How an antibody Fv can improve its grip on SecB, one variant at a time

The target is the preprotein translocase subunit SecB from a Clostridiales bacterium, and the binder is an antibody Fv, a paired heavy and light variable domain.

Target sequence: MEKHAKLITYKINEIEYKFNEGIKPGEKFQITPKIECKMGRNDKTLFINLSVRINEDISSPVPFNIKVAIFSTFAVVEEADQQVYIAEAIETLYPFLRAAVASITANCNIPPYVLPIINPESATPEGNKEKLN

Starting binder, heavy chain then light chain: VH: DVQLQESGPSLVKPSQTLSLTCSVTGDSVKTKGWSWIRKFPGNRLEYMGYVLIFNITNYNPSLKSRISITRDTSKNQYYLDLNSVTTEDTATYYCANFGGIYWGQGTLVTVSA VL: DIVLTQSPATLSVTPGNSVSLSCRASQSVGNFLHWYQQKSHESPRLLIKYATKLESGIPSRFRGRGRGTRFRLSINSVETEDFGMYFCQQNTFSDFTFGGGTKLEIK

Structure prediction before any mutation:
């Protein structure tokens, strides 16, 4: 299986964490990660900014708000379908995003939050509505 | 054969949420990218946003505080929610695949008191 | 945000004549510039992808050229079915944008 997008460089260029002290003890909450992918391309170079925000709407309070953004560059094999190399780039970056979120939550004396497992070919129930573990 | 069809209300009152559904046949909502585009009176097109594989979204910055694009892969549908509408949101709304090859017929939504 | 400026806003032509429509980008989009046609009461139709590549089923009288910031769509020997709106669209960056359009109308 040949990759159509090969990672050149990446870095985490933004981390935000804010603890929300207004949550009452015993209050139920649901973590809703929103993942955004901004992309650009110049000739054979693909630029990807993959970010997650938890939770963006402060009117639905959770014990913490997080943003992590990864900026990256990829070499793209010419003539590849745009959706194919975008999917490959996201698959390459997503584990780093997951690790960053887990690390942030672990260092803040709260149970580590692990982003949902994603699989481009899967029909499993582990999609966009996974429960917090 | 890929087909897309928009559905939803044709009239929405100011300050309400505009909610539209795109039903897709002949291709998978789960594994592909899908878009919402609107055409204003006066023939101006605006790319509103898209949802990709892994339920990853990107929104037009001018709409980012008000727009949500979501999917239901079991129904092979994806959705547009646009909050706090005003009369300036009156437009024909199109769903389309990410590559812009397949389009719905469009649905006119009027925002009026 | 990449602004696409199309000119002219309106182009009147007698069928059989040839025309050229312009699209200028505020910054380089490489070849990630596409052309759409929209006739009255129809959905947009992709004509040209990646600046120069004719989409399947589109007549060969349509030609695209350009790279970077300057692009043109040419229609050789305009037919009556060609009248309508023409839009350029860029997808070099995630915040995809359309040009303001050129209306092609009968003279």
């Amino acid at each position: 299986m040949e990759k159509h997008a090969k990672l050149i460089t990446y870095k985490i260029n933004e981390i935000e964490y804010k603890f929300n002290e207004g949550i009452k003890p015993g209050e139920k909450f649901q973590i809703t990660p929103k993942i955004e992918c901004k992309m650009g391309r110049n000739d054979k170079t693909l630029f990807i900014n993959l970010s997650v925000r938890i939770n963006e709407d402060i009117s639905s309070p959770v014990p913490f708000n997080i943003k992590v953004a990864i900026f990256s560059t990829f070499a793209v094999v010419e003539e590849a379908d745009q959706q194919v190399y975008i999917a490959e780039a996201i698959e390459t970056l997503y584990p780093f995003l997951r690790a960053a979120v887990a690390s942030i939550t672990a260092n803040c004396n709260i149970p580590p939050y692990v982003l949902p497992i994603i699989n481009p070919e899967s029909a499993t129930p582990e999609g966009n509505k996974e429960k917090l573990n | 054969d890929v087909q897309l069809q928009e559905s939803g209300p044709s009239l929405v009152k100011p300050s309400q949420t505009l909610s539209l559904t795109c039903s897709v046949t002949g291709d998978s909502v789960k594994t592909k990218g899908w878009s919402w585009i609107r055409k204003f009176p006066g023939n101006r097109l605006e790319y509103m946003g898209y949802v990709l594989i892994f339920n990853i979204t990107n929104y037009n910055p001018s709409l980012k505080s008000r727009i949500s694009i979501t999917r239901d892969t079991s129904k092979n549908q994806y959705y547009l929610d646009l909050n706090s509408v005003t009369t300036e949101d009156t437009a024909t709304y199109y769903c389309a695949n990410f590559g812009g090859i397949y389009w719905g017929q469009g649905t006119l939504v009027t925002v009026s008191a | 945000d990449i602004v696409l400026t199309q000119s002219p806003a309106t182009l009147s032509v007698t069928p059989g004549n040839s025309v050229s429509l312009s699209c200028r980008a505020s910054q380089s989009v490489g070849n990630f510039l596409h052309w759409y046609q929209q006739k009255s009461h129809e959905s947009p139709r992709l004509l040209i992808k990646y600046a120069t590549k004719l989409e399947s089923g589109i007549p060969s009288r349509f030609r695209g050229r350009g790279r970077g910031t300057r692009f043109r769509l040419s229609i050789n020997s305009v037919e009556t079915e060609d009248f309508g709106m023409y839009f350029c669209q860029q997808n070099t960056f995630s915040d995809f944008t359309f040009g303001g359009g050129t209306k092609l109308e009968i003279k």

Every structure and every binding outcome below comes from a computer model, and none has been measured. Binder residues carry the prefix H: or L: and are counted straight along each chain, not by an antibody numbering scheme; residues without a prefix belong to the target. Each variant is compared with the parent sequence, meaning the best design so far.

Suppose there is only budget for variants that improve binding. Does H:Thr57Phe qualify? It does; predicted binding goes up, and this variant becomes the parent sequence. Position 57 is in CDR-H2, beside a target strand. H:Thr57 makes only slight contact with Ile35, Glu36 and Cys37. H:Phe57 packs against Lys34, Ile35 and Glu36, and its backbone hydrogen-bonds with the backbones of Ile35 and Cys37. A likely reason is size: the large aromatic ring covers strand surface that threonine leaves open.

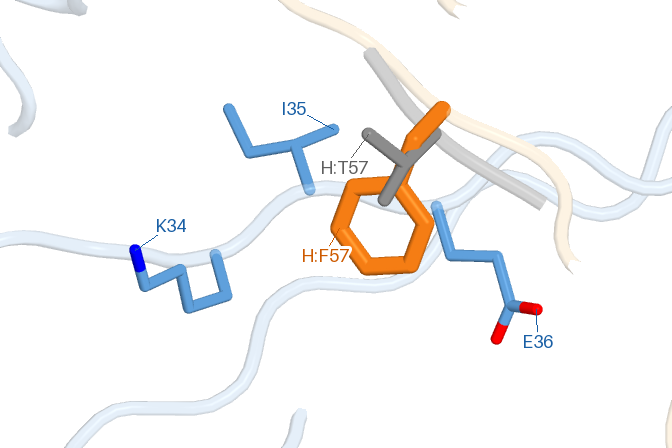
H:Thr57Phe with target residues Lys34, Ile35 and Glu36; the old side chain is gray, the new one orange and the target's residues blue. Dashes in these pictures mark polar contacts in a single prediction; the text follows the consensus of the predictions, so the two can differ.

For a report that needs a short answer, what is the expected effect of H:Leu52Tyr + H:Ile56Met + L:Ser94Tyr on binding? It is expected to diminish binding, so the parent sequence stays. In CDR-H2, H:Tyr52 gains hydrogen bonds to Gln83 and packs on Ile86 and Ile90, while H:Met56 keeps most of the apolar contacts of H:Ile56. In CDR-L3, L:Tyr94 still touches Lys38 but loses both hydrogen bonds that L:Ser94 makes with the backbone of Met39. Those lost bonds may outweigh the heavy-chain gains, though the three edits are not separated here.

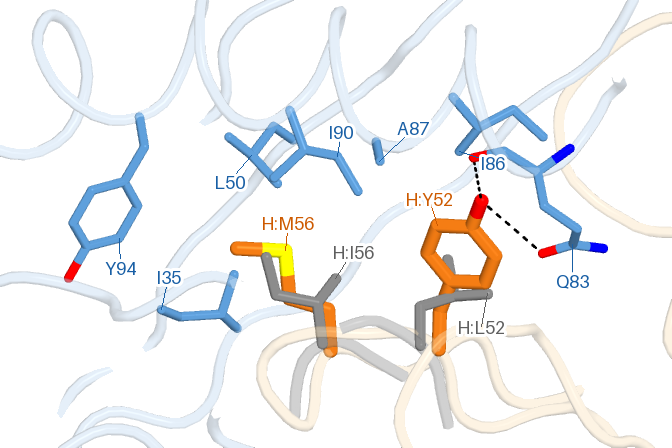
H:Ile56Met and H:Leu52Tyr with target residues Ile35, Leu50, Gln83, Ile86, Ala87, Ile90 and Tyr94.

Does binding survive H:Phe98Ser intact? No, it is predicted to weaken greatly, and the parent sequence is kept. H:Phe98 sits in CDR-H3 and lays its ring against Gln82 and Gln83 on a target helix. For H:Ser98 the model gives no placement reliable enough to read contacts from. The plain inference is that a small polar side chain cannot replace the surface an aromatic ring buries here.

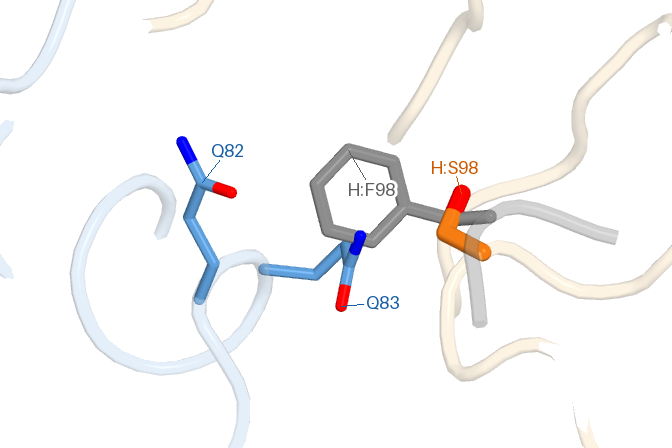
H:Phe98Ser with target residues Gln82 and Gln83.

Is predicted binding tighter or looser after H:Ile56Val + L:Phe96Met? Looser, so the parent sequence does not change. H:Ile56, in CDR-H2, packs on Ile35, Glu36, Cys37, Leu50 and Ile90; H:Val56 keeps Ile35, Cys37 and Ile90 only. L:Phe96, in CDR-L3, packs on Met39, and L:Met96 has no steady contact. The binder also shifts, and L:Asn91 loses its hydrogen bonds to Gln82. Valine's smaller side chain probably fills the apolar patch less well, but the share owed to each edit is unknown.

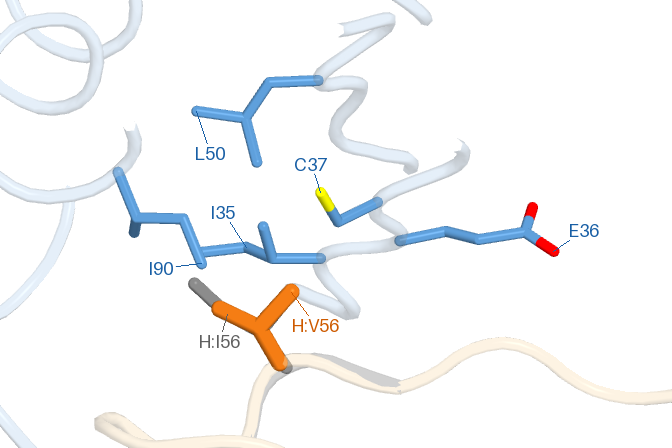
H:Ile56Val with target residues Ile35, Glu36, Cys37, Leu50 and Ile90.

Could one say whether L:Gly30Ser + L:Thr92Ala is a favourable change for binding the target? Yes, it is predicted to be favourable, and it is carried forward as the new parent sequence. L:Ser30, in CDR-L1, comes only lightly near Arg41, Asn42 and Asp43, where L:Gly30 has no steady contact. L:Ala92, in CDR-L3, keeps the backbone-to-backbone hydrogen bond with Arg41 that L:Thr92 makes. The binder shifts a little and L:Phe32 gains packing on Gln82. These modest changes do not clearly explain the gain, and neither edit can be credited alone.

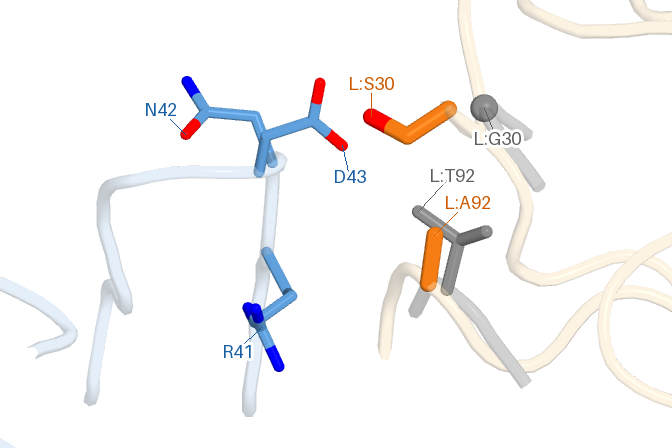
L:Thr92Ala and L:Gly30Ser with target residues Arg41, Asn42 and Asp43.

Is this binder improved by H:Asn58Arg + H:Tyr59Arg + H:Gly100Ala? It appears not; predicted binding is about the same, and the parent sequence stays. In CDR-H2, H:Asn58 hydrogen-bonds through its side chain to the backbone of Cys37. H:Arg58 instead forms a salt bridge with Glu36, but sits close to the like-charged Lys38. H:Arg59 trades a backbone hydrogen bond to Glu36 for a salt bridge with Glu56. H:Ala100, in CDR-H3, has no steady contact, and nor does the glycine. Repulsion from Lys38 may offset part of the new attraction.

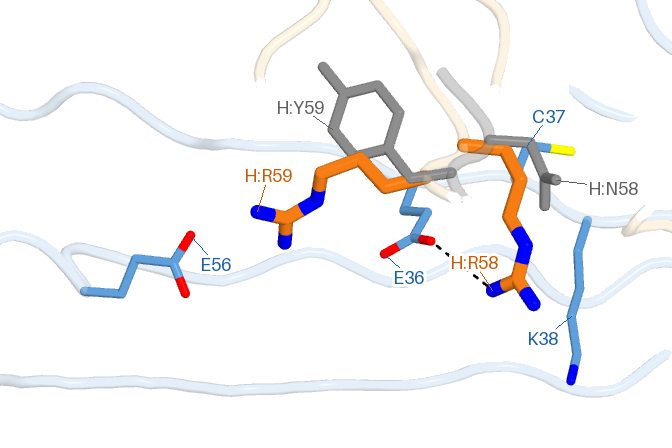
H:Asn58Arg and H:Tyr59Arg with target residues Glu36, Cys37, Lys38 and Glu56.

If only improved binding is worth paying for, does L:Ser94Thr qualify? It doesn't; predicted binding goes down, and the parent sequence is unchanged. L:Thr94 keeps contact with Lys38 and both hydrogen bonds to Met39, losing only the packing on Met39. Across the interface, however, the binder shifts, and H:Phe57 gives up its packing on Lys34 and Ile35 and its backbone bond with Ile35. Threonine is slightly bulkier than serine, and that extra size may be what this tight spot resists.

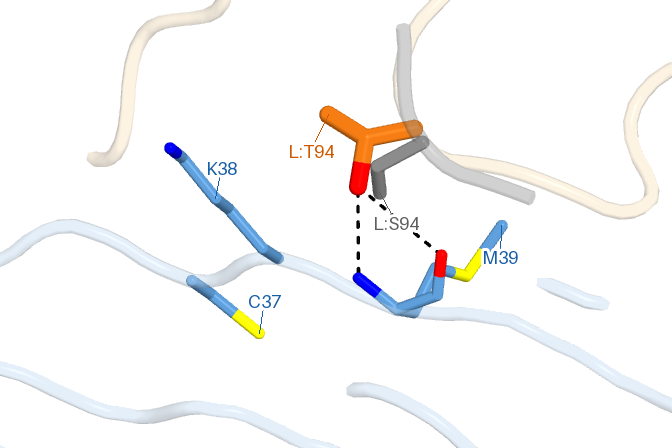
L:Ser94Thr with target residues Cys37, Lys38 and Met39.

And the short answer for L:Phe93Leu: what is its expected effect on binding? It is expected to have almost no effect, so the parent sequence remains. L:Phe93, in CDR-L3, packs on Gly40; L:Leu93 touches Met39 and Gly40 only lightly. L:Phe32 also loses its packing on Gln82, while H:Asn58 swaps its bond to the Cys37 backbone for one to Lys38. The gains and losses may roughly cancel, which would suggest that the aromatic ring at 93 is not essential.

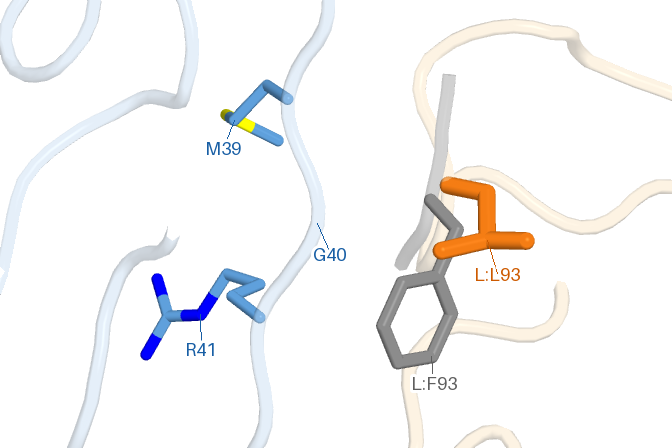
L:Phe93Leu with target residues Met39, Gly40 and Arg41.

Does binding survive H:Ile53Arg + H:Phe54Trp + H:Gly99Asn intact? Yes, and it is predicted to improve; this variant becomes the parent sequence. In CDR-H2, H:Ile53 packs on Ala123, whereas H:Arg53 hydrogen-bonds to the backbone of Pro120. H:Phe54 packs on Ile118; H:Trp54 spreads over Ala87, Ile90, Glu91, Ile118 and Pro125 and hydrogen-bonds to the backbones of Asn119 and Ala123. In CDR-H3, H:Asn99 gains a hydrogen bond to Asp81, where glycine has no steady contact. Tryptophan's broad ring system plausibly contributes, but the three edits arrive together.

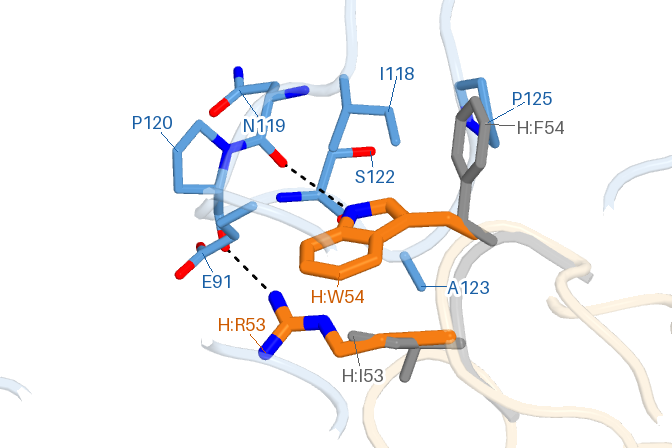
H:Phe54Trp and H:Ile53Arg with target residues Glu91, Ile118, Asn119, Pro120, Ser122, Ala123 and Pro125.

Is predicted binding tighter or looser after L:Asn91Ser? Neither, really, and the parent sequence holds. L:Asn91, in CDR-L3, makes two hydrogen bonds to Gln82, one from its backbone and one from its side chain. L:Ser91 makes both as well. Serine is smaller but still polar, which probably explains why so little changes.

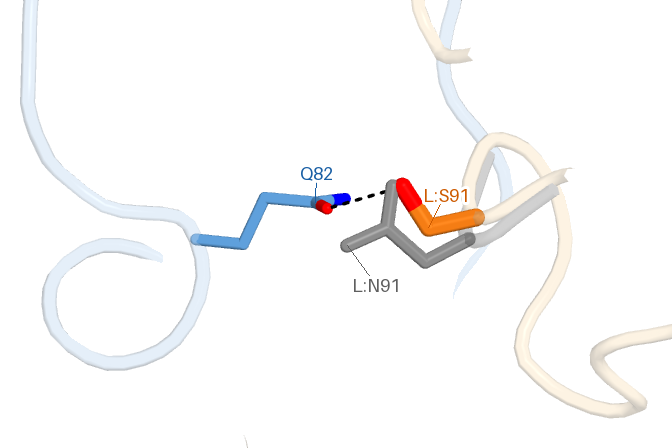
L:Asn91Ser with target residue Gln82.

Is L:Phe32Ile, then, a favourable change for binding the target? It is predicted to be neutral, neither favourable nor harmful, and the parent sequence stays. L:Phe32, in CDR-L1, packs on Arg41 and Gln82. L:Ile32 keeps Arg41 and loses Gln82. A bulky apolar side chain seems to be enough here, with or without a ring.

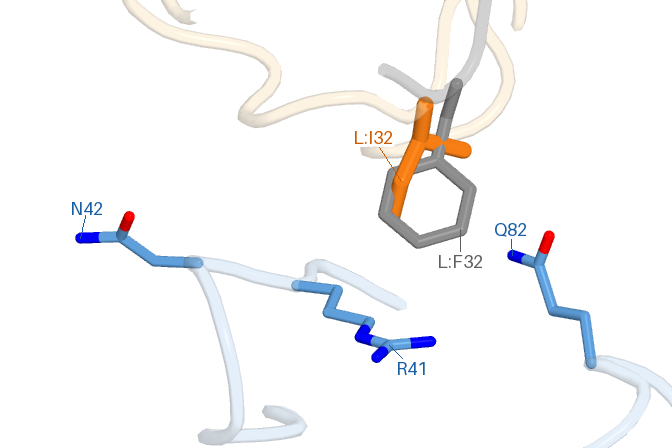
L:Phe32Ile with target residues Arg41, Asn42 and Gln82.

Is the binder improved by H:Phe57Ile + H:Asn99Arg + L:Ser94Ala? It appears not; predicted binding worsens greatly, and the parent sequence is retained. H:Ile57 keeps the backbone bonds with Ile35 and Cys37 and the packing on Glu36, but loses Lys34 and Ile35. H:Arg99 turns the hydrogen bond to Asp81 into a salt bridge. L:Ala94 keeps its backbone bond with Met39 but has no hydroxyl for the second one. The lost ring and hydroxyl may both matter; their shares cannot be told apart.

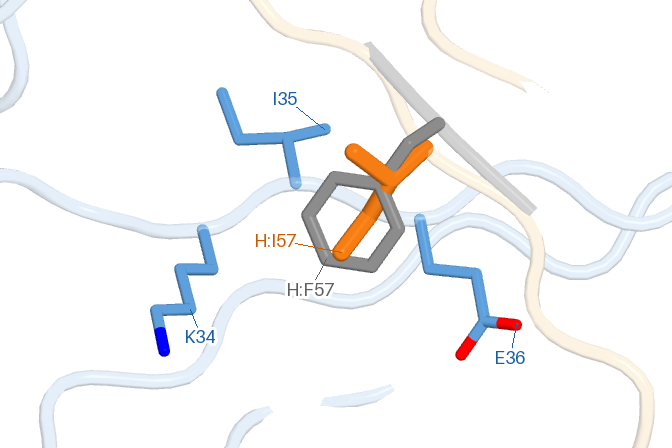
H:Phe57Ile with target residues Lys34, Ile35 and Glu36.

With a budget for improvements only, does H:Lys30Arg + L:Asn91Ser qualify? It doesn't; predicted binding is flat, and the parent sequence carries on. H:Lys30, in CDR-H1, packs on Ser122 and Ala123, while H:Arg30 only lightly meets Pro120 and Glu121. L:Ser91 again keeps both hydrogen bonds to Gln82. Since arginine preserves the positive charge but not the packing, that packing probably counts for little.

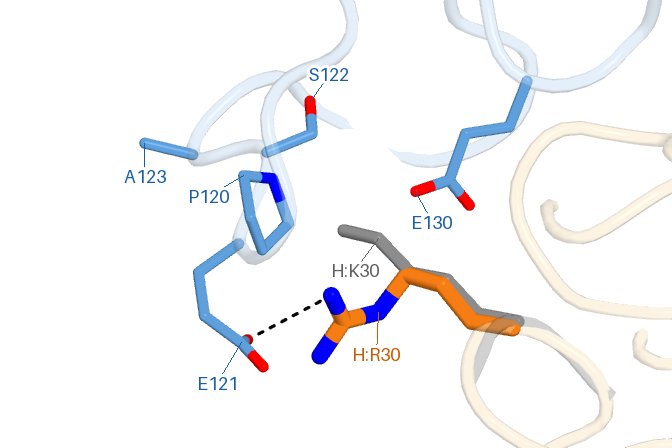
H:Lys30Arg with target residues Pro120, Glu121, Ser122, Ala123 and Glu130.

In brief, what is the expected effect of H:Arg53Lys on binding? It is expected to have no real effect, and the parent sequence stands. H:Arg53 hydrogen-bonds to the backbone of Pro120; H:Lys53 loses that bond and only grazes Ala87. Elsewhere, L:Asp95 gains a salt bridge with Lys38, which may compensate.

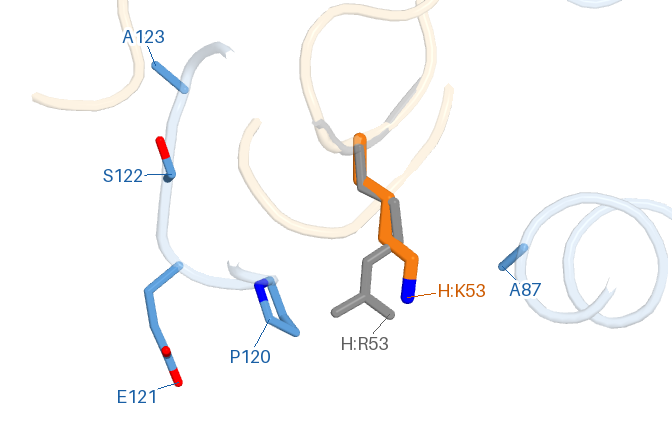
H:Arg53Lys with target residues Ala87, Pro120, Glu121, Ser122 and Ala123.

The overall best is therefore the variant that introduced H:Ile53Arg + H:Phe54Trp + H:Gly99Asn, on top of H:Thr57Phe and L:Gly30Ser + L:Thr92Ala. It is predicted to bind far better than the starting design.

Final binder, heavy chain then light chain: VH: DVQLQESGPSLVKPSQTLSLTCSVTGDSVKTKGWSWIRKFPGNRLEYMGYVLRWNIFNYNPSLKSRISITRDTSKNQYYLDLNSVTTEDTATYYCANFNGIYWGQGTLVTVSA VL: DIVLTQSPATLSVTPGNSVSLSCRASQSVSNFLHWYQQKSHESPRLLIKYATKLESGIPSRFRGRGRGTRFRLSINSVETEDFGMYFCQQNAFSDFTFGGGTKLEIK

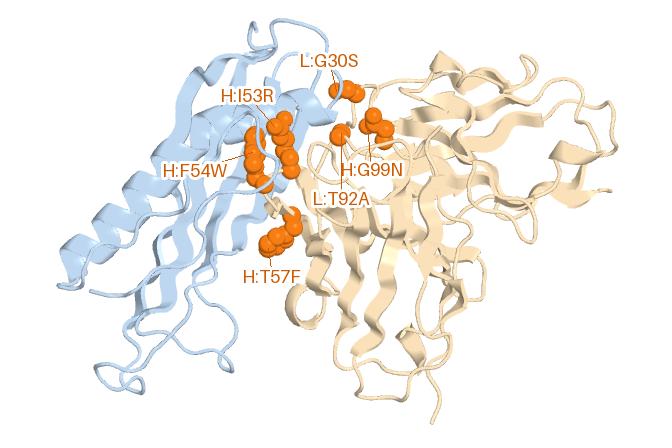
The whole final complex, with the target pale blue, the binder pale orange, and the side chains that differ from the start shown as orange spheres.

What does this target want from a binder? The predictions favor broad, largely apolar contact from the heavy chain. An aromatic ring at H:98 against Gln82 and Gln83 looks most clearly needed. Phenylalanine at H:57 suits the strand at Lys34 to Glu36 better than threonine. Isoleucine at H:56 fits the patch around Ile35 and Ile90; methionine and valine both appear only in weaker combinations. Tryptophan at H:54 is promising over Ile90 and Ile118, though it was never tested alone.

On the light chain, the predictions favor keeping a small hydroxyl side chain, serine, at L:94 beside Met39. Threonine alone weakens predicted binding, and tyrosine and alanine occur in combinations that do the same. L:91 needs a small polar group facing Gln82, and asparagine or serine will do. L:32 and L:93 accept another apolar side chain, and H:53 accepts either arginine or lysine.

What to avoid is shrinking the ring at H:98, adding bulk at L:94, and counting on new charge alone. Arginines at H:58 and H:59 form salt bridges without a predicted gain, and one of them sits close to Lys38. A salt bridge from H:99 to Asp81 likewise does not rescue the combination that contains it.